# A minibinder for a pyridoxamine 5'-phosphate oxidase family protein

The target was a pyridoxamine 5'-phosphate oxidase family protein from the Terrabacteria group.

Target sequence: MILKRYGAPTPTRLDSVHTRGVTIERRSRRVSSDQLDRLARRLMNSSPLCSLATVWPGGRPHINHMYFAWGGPFEIVWISDTDSRHSRNLAAKPAAAITIYDSHQTWGRPDRGIQLFGTAGVVTGGAAEQAARAYSARFPYEPSGPDTYPFYRFRPREVKLFYERILGAGTLVSAKVTRDGLAWARTEVFI

Starting binder: SERLRRLFRIAMRALLAAKAKSGSSEEARDRFLEAVEEVAKSFSDEDREDFLEQAFALFVTIFY

Predicted complex (target, then binder):
Amino acid sequence: MILKRYGAPTPTRLDSVHTRGVTIERRSRRVSSDQLDRLARRLMNSSPLCSLATVWPGGRPHINHMYFAWGGPFEIVWISDTDSRHSRNLAAKPAAAITIYDSHQTWGRPDRGIQLFGTAGVVTGGAAEQAARAYSARFPYEPSGPDTYPFYRFRPREVKLFYERILGAGTLVSAKVTRDGLAWARTEVFI
Amino acid sequence: SERLRRLFRIAMRALLAAKAKSGSSEEARDRFLEAVEEVAKSFSDEDREDFLEQAFALFVTIFY
């Protein structure tokens, strides 16, 4: 992976071969599934507001804000009108990505954030019941009949996160989402 | 807080009632905004502002 966008050159003794580049150590330094799970849960709980990326039928990106709940192995749930732009996008192409990060950050201080990649769509039956339970844990929800807004569920396949206070400065972790939680894939550290 | 959760519940009820009375997304949206305006009149200034923020959160996710 090339991290030139992170690697504004800083004069160092290791800088002599590539004066504009940053050396990134791709280490096998494993982060346990338990620690990944704890950090990801803290990130999911860090804000009730996320950004959702969807794709227009012609391939153009779309992004919207939404208030969300979550459950299971990092599945994100919400309700929406099926005619909203993001809902119409998902009906045509279920590919989606979500990011959650602190909206109030102090420049130069340790930061944290999570990016989730997967698919989303309307859920029905037992999956909708599960989504409703997860939603109700965060938002009061008292439907008055069967014809309400549908629940949507985003199912991540992969996540990327950083959590500098815990994992260290410049440390990026990628993980795959499994039925048992997060399985470490790689760690990348800016040196 | 219990206060903000109560205000959210009131906004959610307005949303779902508007949906139940409507035959289209645009009608549901308009009915919701109308209901929010009417309900907001019943609150003190502080509760009104917080109620409107809860209704805004629903509007953003549902319609926008």
């Amino acid at each position: 992976m090339i991290l030139k966008r992170y690697g504004a050159p800083t004069p160092t003794r290791l800088d002599s071969v590539h004066t504009r580049g940053v050396t990134i150590e791709r280490r096998s330094r494993r982060v346990s599934s338990d620690q990944l799970d704890r950090l990801a849960r803290r990130l999911m709980n860090s804000s009730p507001l996320c950004s959702l990326a969807t794709v227009w039928p012609g391939g153009r990106p779309h992004i919207n804000h939404m208030y969300f709940a979550w459950g299971g192995p990092f599945e994100i749930v919400w309700i929406s009108d099926t005619d909203s732009r993001h809902s119409r996008n998902l009906a045509a192409k279920p590919a989606a990505a979500i990011t959650i990060y602190d909206s109030h950050q102090t420049w130069g201080r340790p930061d944290r954030g999570i990016q989730l990649f997967g698919t989303a769509g309307v859920v029905t039956g037992g999956a909708a019941e599960q989504a409703a339970r997860a939603y109700s844990a965060r938002f009061p929800y008292e439907p008055s009949g069967p014809d309400t807004y549908p629940f949507y569920r985003f199912r991540p396949r992969e996540v990327k996160l950083f959590y500098e206070r815990i994992l260290g400065a410049g440390t990026l972790v990628s993980a795959k989402v499994t039925r048992d939680g997060l399985a470490w894939a790689r760690t990348e550290v800016f040196i | 807080s219990e206060r903000l959760r109560r205000l959210f519940r009131i906004a959610m009820r307005a949303l779902l009632a508007a949906k139940a009375k409507s035959g289209s997304s645009e009608e549901a949206r308009d009915r919701f905004l109308e209901a929010v305006e009417e309900v907001a009149k019943s609150f003190s200034d502080e509760d009104r502002e917080d109620f409107l923020e809860q209704a805004f959160a629903l509007f953003v996710t549902i319609f926008y």

All structures and binding changes described here were computed predictions, not measurements.

## The binder's tail and helix 1

The first candidate carried Y64D at the binder's C-terminus, where tyrosine only grazed target H86. In its presence, predicted binding appeared diminished relative to the starting design, which remained the reference (the best design so far). The aspartate brushed target H62, N64 and H86, while binder T61 and F63 lost packing against target W78 and Y149, respectively. The cost may have come from unsettling these neighbors.

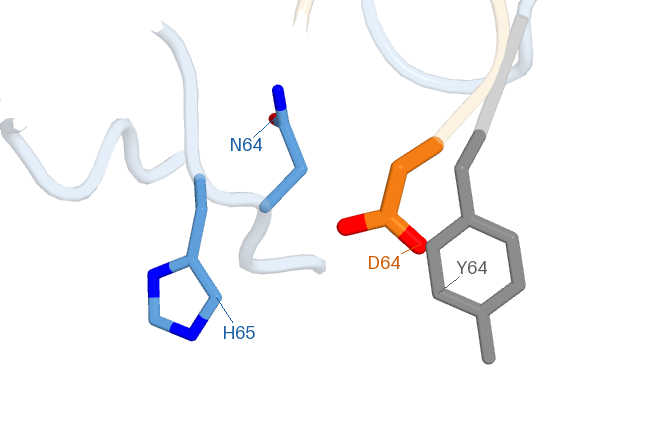
Y64D near target N64 and H65, with the old side chain in gray, the new one in orange and target residues in blue. In every panel, a dashed line is a polar contact in that particular model; a bond that most other predictions lack is treated as absent in the text.

Next came M12F in helix 1, where methionine rested against target I79, Y135 and Y141. This binder was predicted to bind more weakly than the reference. Phenylalanine kept I79 and Y141 but lost Y135, suggesting that a flexible chain fitted this hydrophobic patch better than a rigid ring.

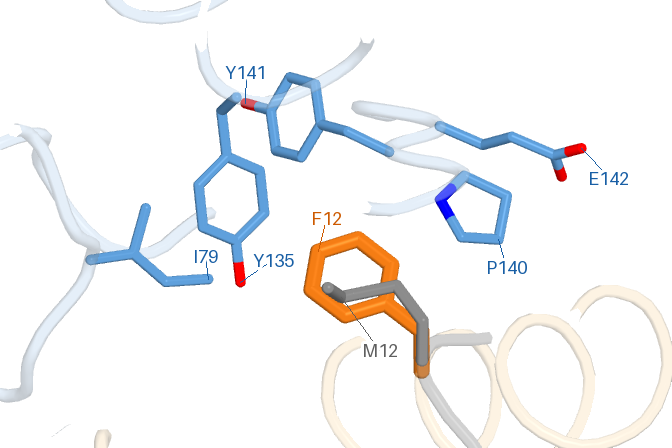
M12F with target I79, Y135, P140, Y141 and E142.

L15P replaced a helix 1 leucine that packed against target Y149. According to the prediction, it made the binder worse at holding the target. Proline scarcely reached Y149, and despite gains elsewhere, binder R5 and M12 lost contacts. Lacking a backbone NH, proline probably distorted the helix.

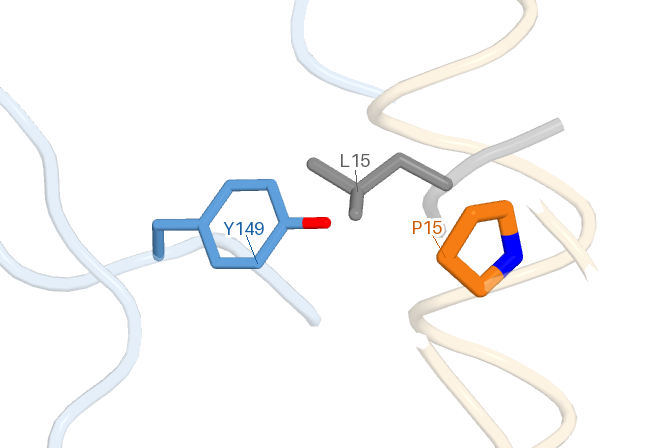
L15P beside target Y149, with the old binder laid onto the new pose.

## Around target Y149 and Y67

I62N changed a helix 3 residue that packed against target I79, S80, D81 and Y149 and shared a backbone hydrogen bond with D81. Under this substitution, predicted binding was far worse. No reliable bound arrangement emerged. Asparagine could in principle keep the backbone bond, so losing the hydrophobic side chain was the likelier cause.

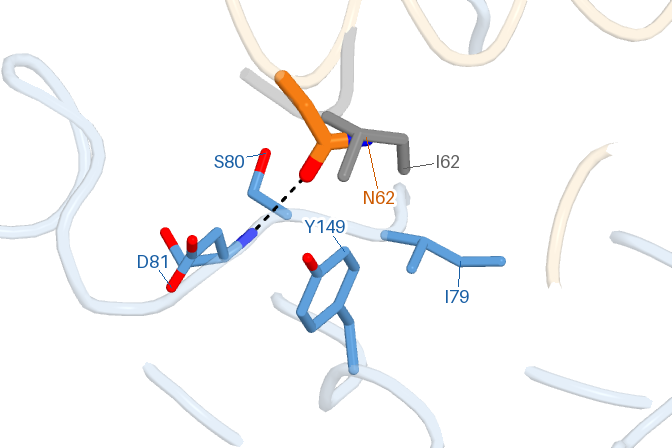
I62N with target I79, S80, D81 and Y149.

L15H put histidine in place of the leucine against target Y149. The variant was expected to bind far less avidly than the reference, and it could not be placed with confidence. A polar ring may have suited this spot poorly in both shape and chemistry.

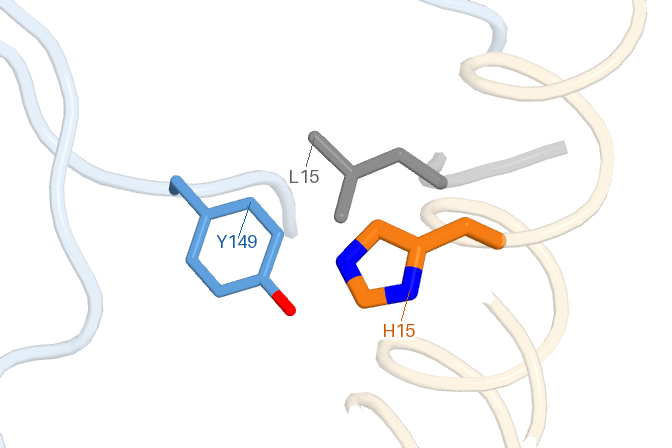
L15H beside target Y149, with the variant laid onto the earlier design's pose.

A57I enlarged a helix 3 alanine that touched target Y67. With it, predicted binding appeared enhanced, and this candidate became the reference. Isoleucine reached target L49 as well as Y67, probably filling hydrophobic space that alanine had left empty. Binder F8 and L58 also settled against Y67, and binder K19 gained a salt bridge with target D147.

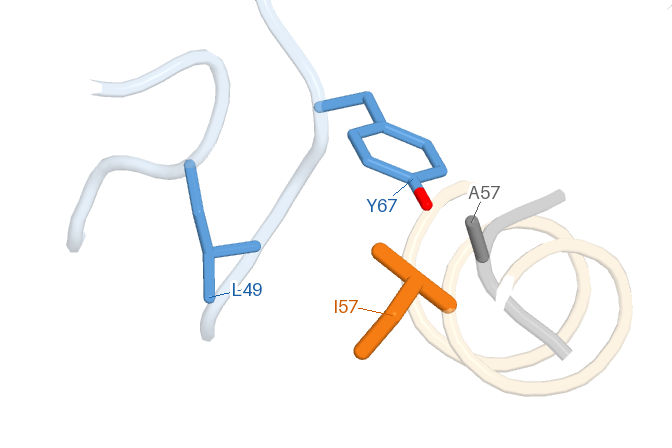
A57I with target L49 and Y67.

## The target-facing sides of helices 1 and 3

R5N shortened a helix 1 arginine that hydrogen-bonded to the backbone of target R138 and lay against P140. This binder was computed to bind more weakly than the reference. Asparagine only skimmed P140 and was apparently too short to reach the R138 backbone. The bridge from binder K19 to target D147 also disappeared.

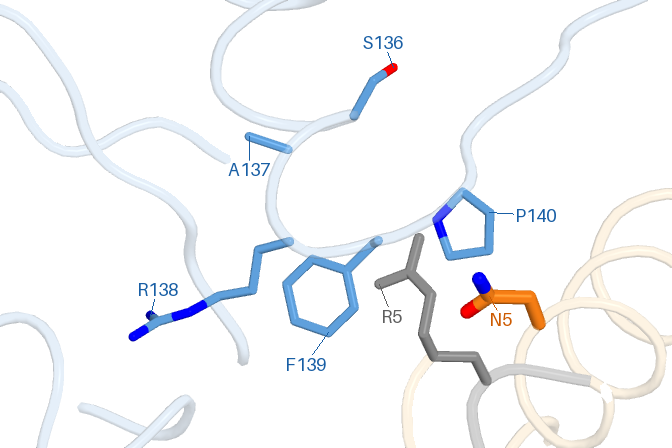
R5N with target S136 through P140.

L58V trimmed a helix 3 leucine that leaned on target Y67. According to the prediction, it left the binder worse at holding the target. Valine made no lasting contact, binder F8 lost Y67, and binder M12 lost target I79 and Y135. The longer leucine probably supported this whole hydrophobic cluster.

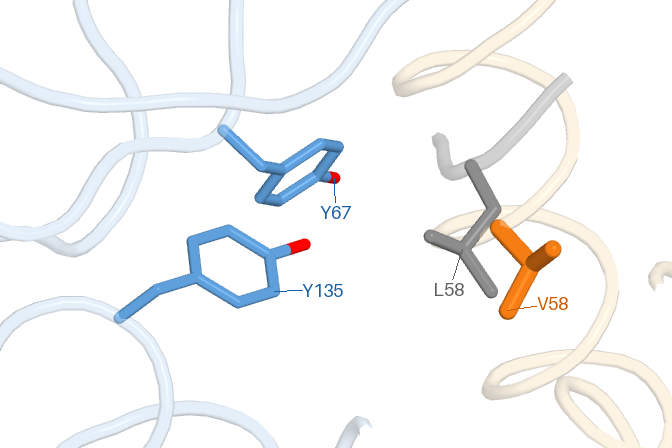
L58V with target Y67 and Y135.

F63Y added a hydroxyl to the helix 3 ring that packed against target D81 and Y149. Under this substitution, predicted binding was essentially unaffected, so the reference stood. Tyrosine stayed against D81 and traded packing on Y149 for a hydrogen bond to it, seemingly an even exchange.

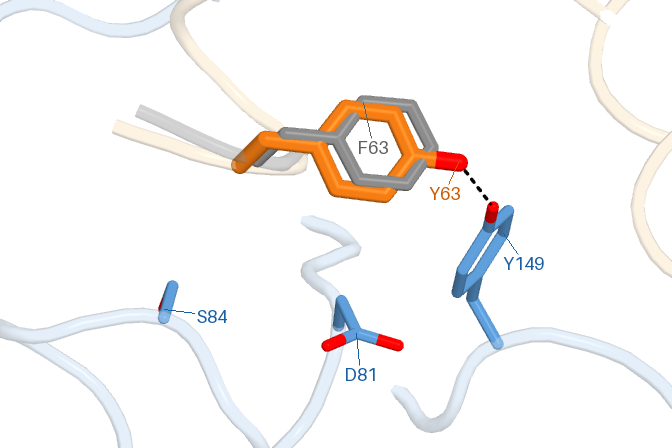
F63Y with target D81, S84 and Y149.

L15I swapped the leucine against target Y149 for its isomer. The variant was expected to bind about as well as the reference and was not carried forward. Isoleucine made only glancing contact with Y149, so an aliphatic side chain compatible with the helix may have mattered more than tight packing on that ring.

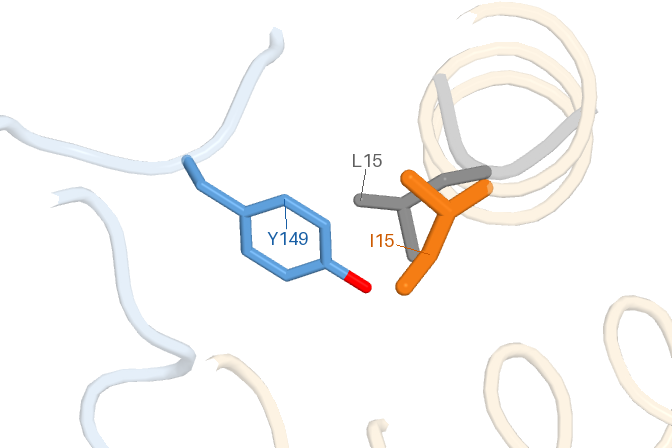
L15I beside target Y149.

K19D reversed the charge of the helix 1 lysine that bridged to target D147 and lay along T148 and Y149. In its presence, predicted binding appeared greatly diminished, and no trustworthy complex was obtained. Aspartate would have removed the long packing chain and probably been repelled by D147.

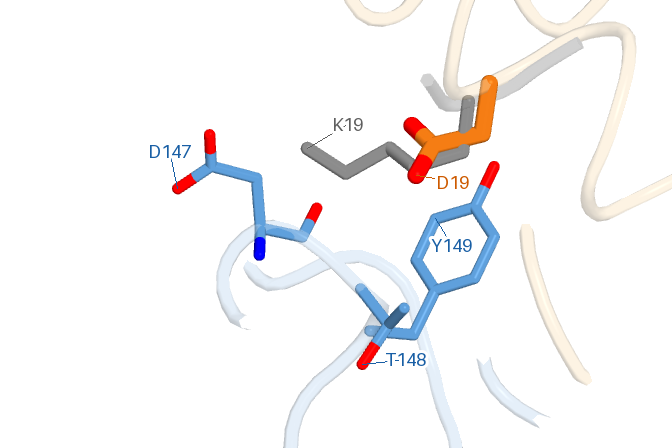
K19D with target D147, T148 and Y149.

F63L removed the binder's aromatic ring from target D81 and Y149. This candidate was predicted to bind far more weakly than the reference. Leucine hardly touched either residue and the binder shifted, with its R5 losing target R138 and its F8 losing Y67 and F139. Since tyrosine had been tolerated, a broad, flat ring seemed necessary to seat the binder.

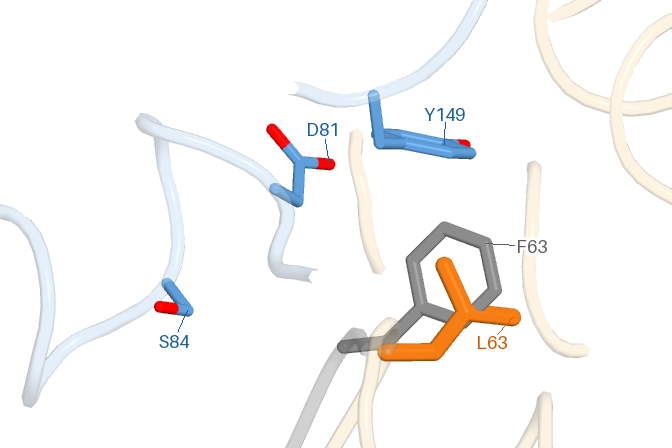
F63L with target D81, S84 and Y149.

L15Y offered target Y149 another tyrosine in place of the binder's leucine. According to the prediction, it made the binder far worse at holding the target, and no binding mode could be assigned confidently. Together with histidine, it suggested that this position could not accommodate a bulky ring with a polar group.

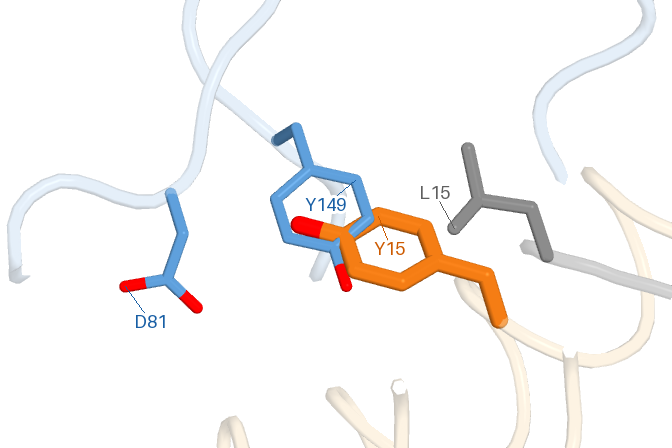
L15Y near target D81 and Y149, with the variant laid onto the earlier design's pose.

## Helix 3 and the target's strands

T61Q lengthened a helix 3 threonine that packed on target M66, hydrogen-bonded to the Y67 backbone and bonded to S80 through its own backbone. Under this substitution, predicted binding was far better, making this candidate the reference. Glutamine kept those contacts and added hydrogen bonds to the target I79 backbone and, through its own backbone, to H86. Binder Y64 also gained a backbone bond with target R85. The longer amide, both donor and acceptor, probably satisfied backbone groups beyond threonine's reach, outweighing some lost packing elsewhere.

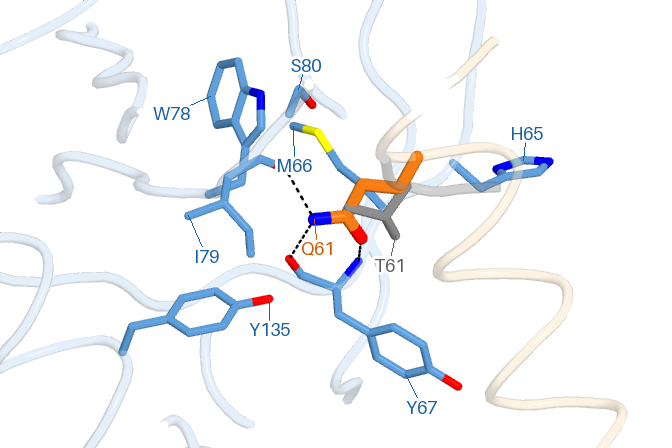
T61Q with target H65, M66, Y67, W78, I79, S80 and Y135.

V60G removed a helix 3 side chain from a residue that now only brushed target H86. The variant was expected to bind more avidly than the reference and replaced it. Glycine brushed H86 too, and binder R5 lost packing on target P140, so the contacts did not explain the gain.

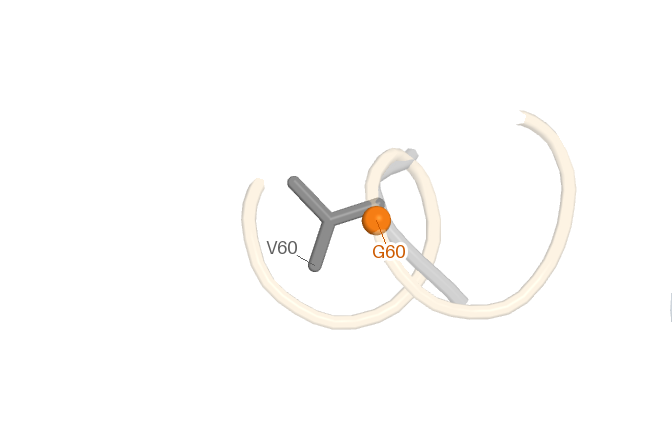
V60G, with no target residue close enough to be drawn.

I57R placed a charge where the binder's isoleucine packed against target L49 and Y67. In its presence, predicted binding appeared sharply diminished. Arginine kept Y67 but lost L49, and binder Q61 lost its hydrogen bonds to target I79, S80 and H86. The long, charged side chain probably fitted the hydrophobic patch poorly and disturbed the glutamine a turn away.

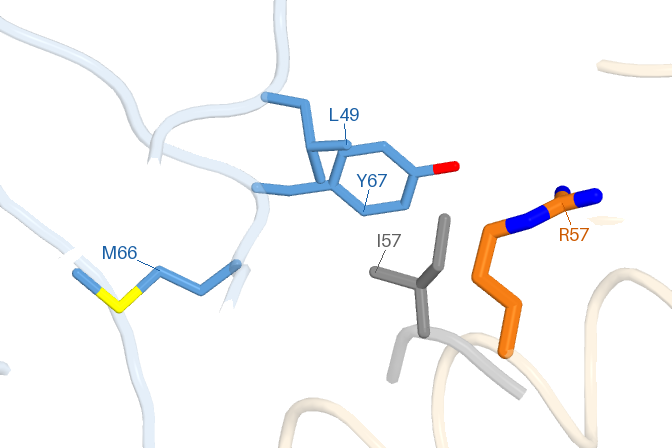
I57R with target L49, M66 and Y67.

Q54M replaced a helix 3 glutamine that rested on target Y67. This binder was predicted to bind as strongly as the reference, which was kept. Methionine made only faint contact with Y67, while binder I62 gained contacts with target S80. Extra hydrophobicity here apparently offered no net benefit.

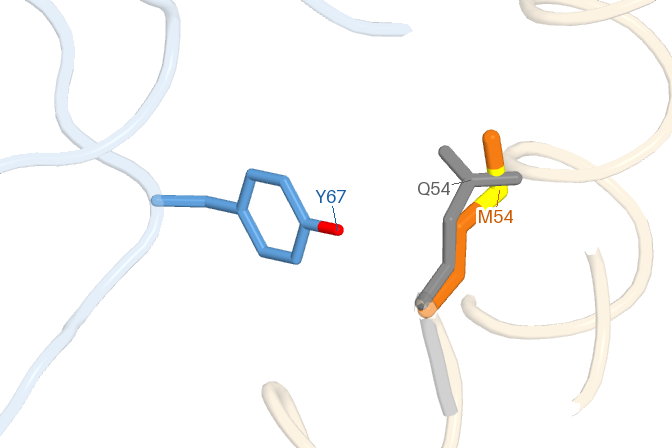
Q54M beside target Y67.

## The interface as a whole

The best design combined A57I, T61Q and V60G. It had a confidently modelled interface and was predicted to bind far better than the start.

Final binder: SERLRRLFRIAMRALLAAKAKSGSSEEARDRFLEAVEEVAKSFSDEDREDFLEQAFILFGQIFY

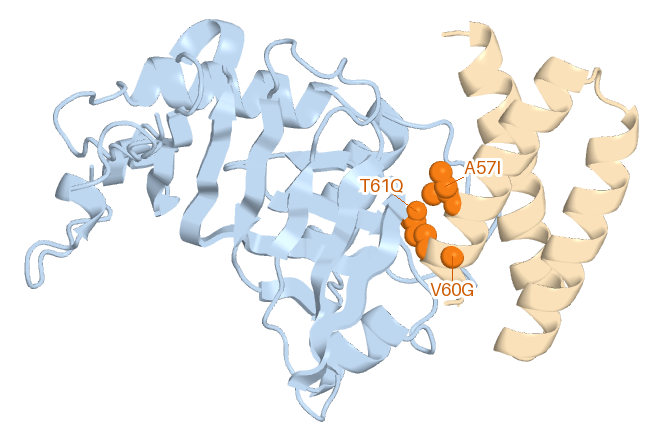
The final complex, with the target in pale blue, the binder in pale orange and side chains that differ from the start as orange spheres.

On binder helix 3, the predictions favored glutamine at 61 to hydrogen-bond with the backbone of the target's strands. Around it they favored hydrophobic packing: isoleucine at 57 against target L49 and Y67, leucine at 58 against Y67, and isoleucine at 62 against I79 and Y149. They also preferred phenylalanine or tyrosine at 63, tyrosine over aspartate at 64 and, for unclear reasons, glycine over valine at 60.

On helix 1, they favored a long arginine at 5 for the target R138 backbone, flexible methionine at 12 for I79 and Y141, leucine or isoleucine at 15 near Y149, and lysine at 19 opposite D147. Binder F8 packing and the salt bridges from binder R9 and R13 to target E142 also featured in the final model, though none of these residues was varied.

The predictions argued most strongly against histidine or tyrosine at binder position 15, a negative charge at 19, arginine at 57, asparagine at 62 and loss of the aromatic ring at 63.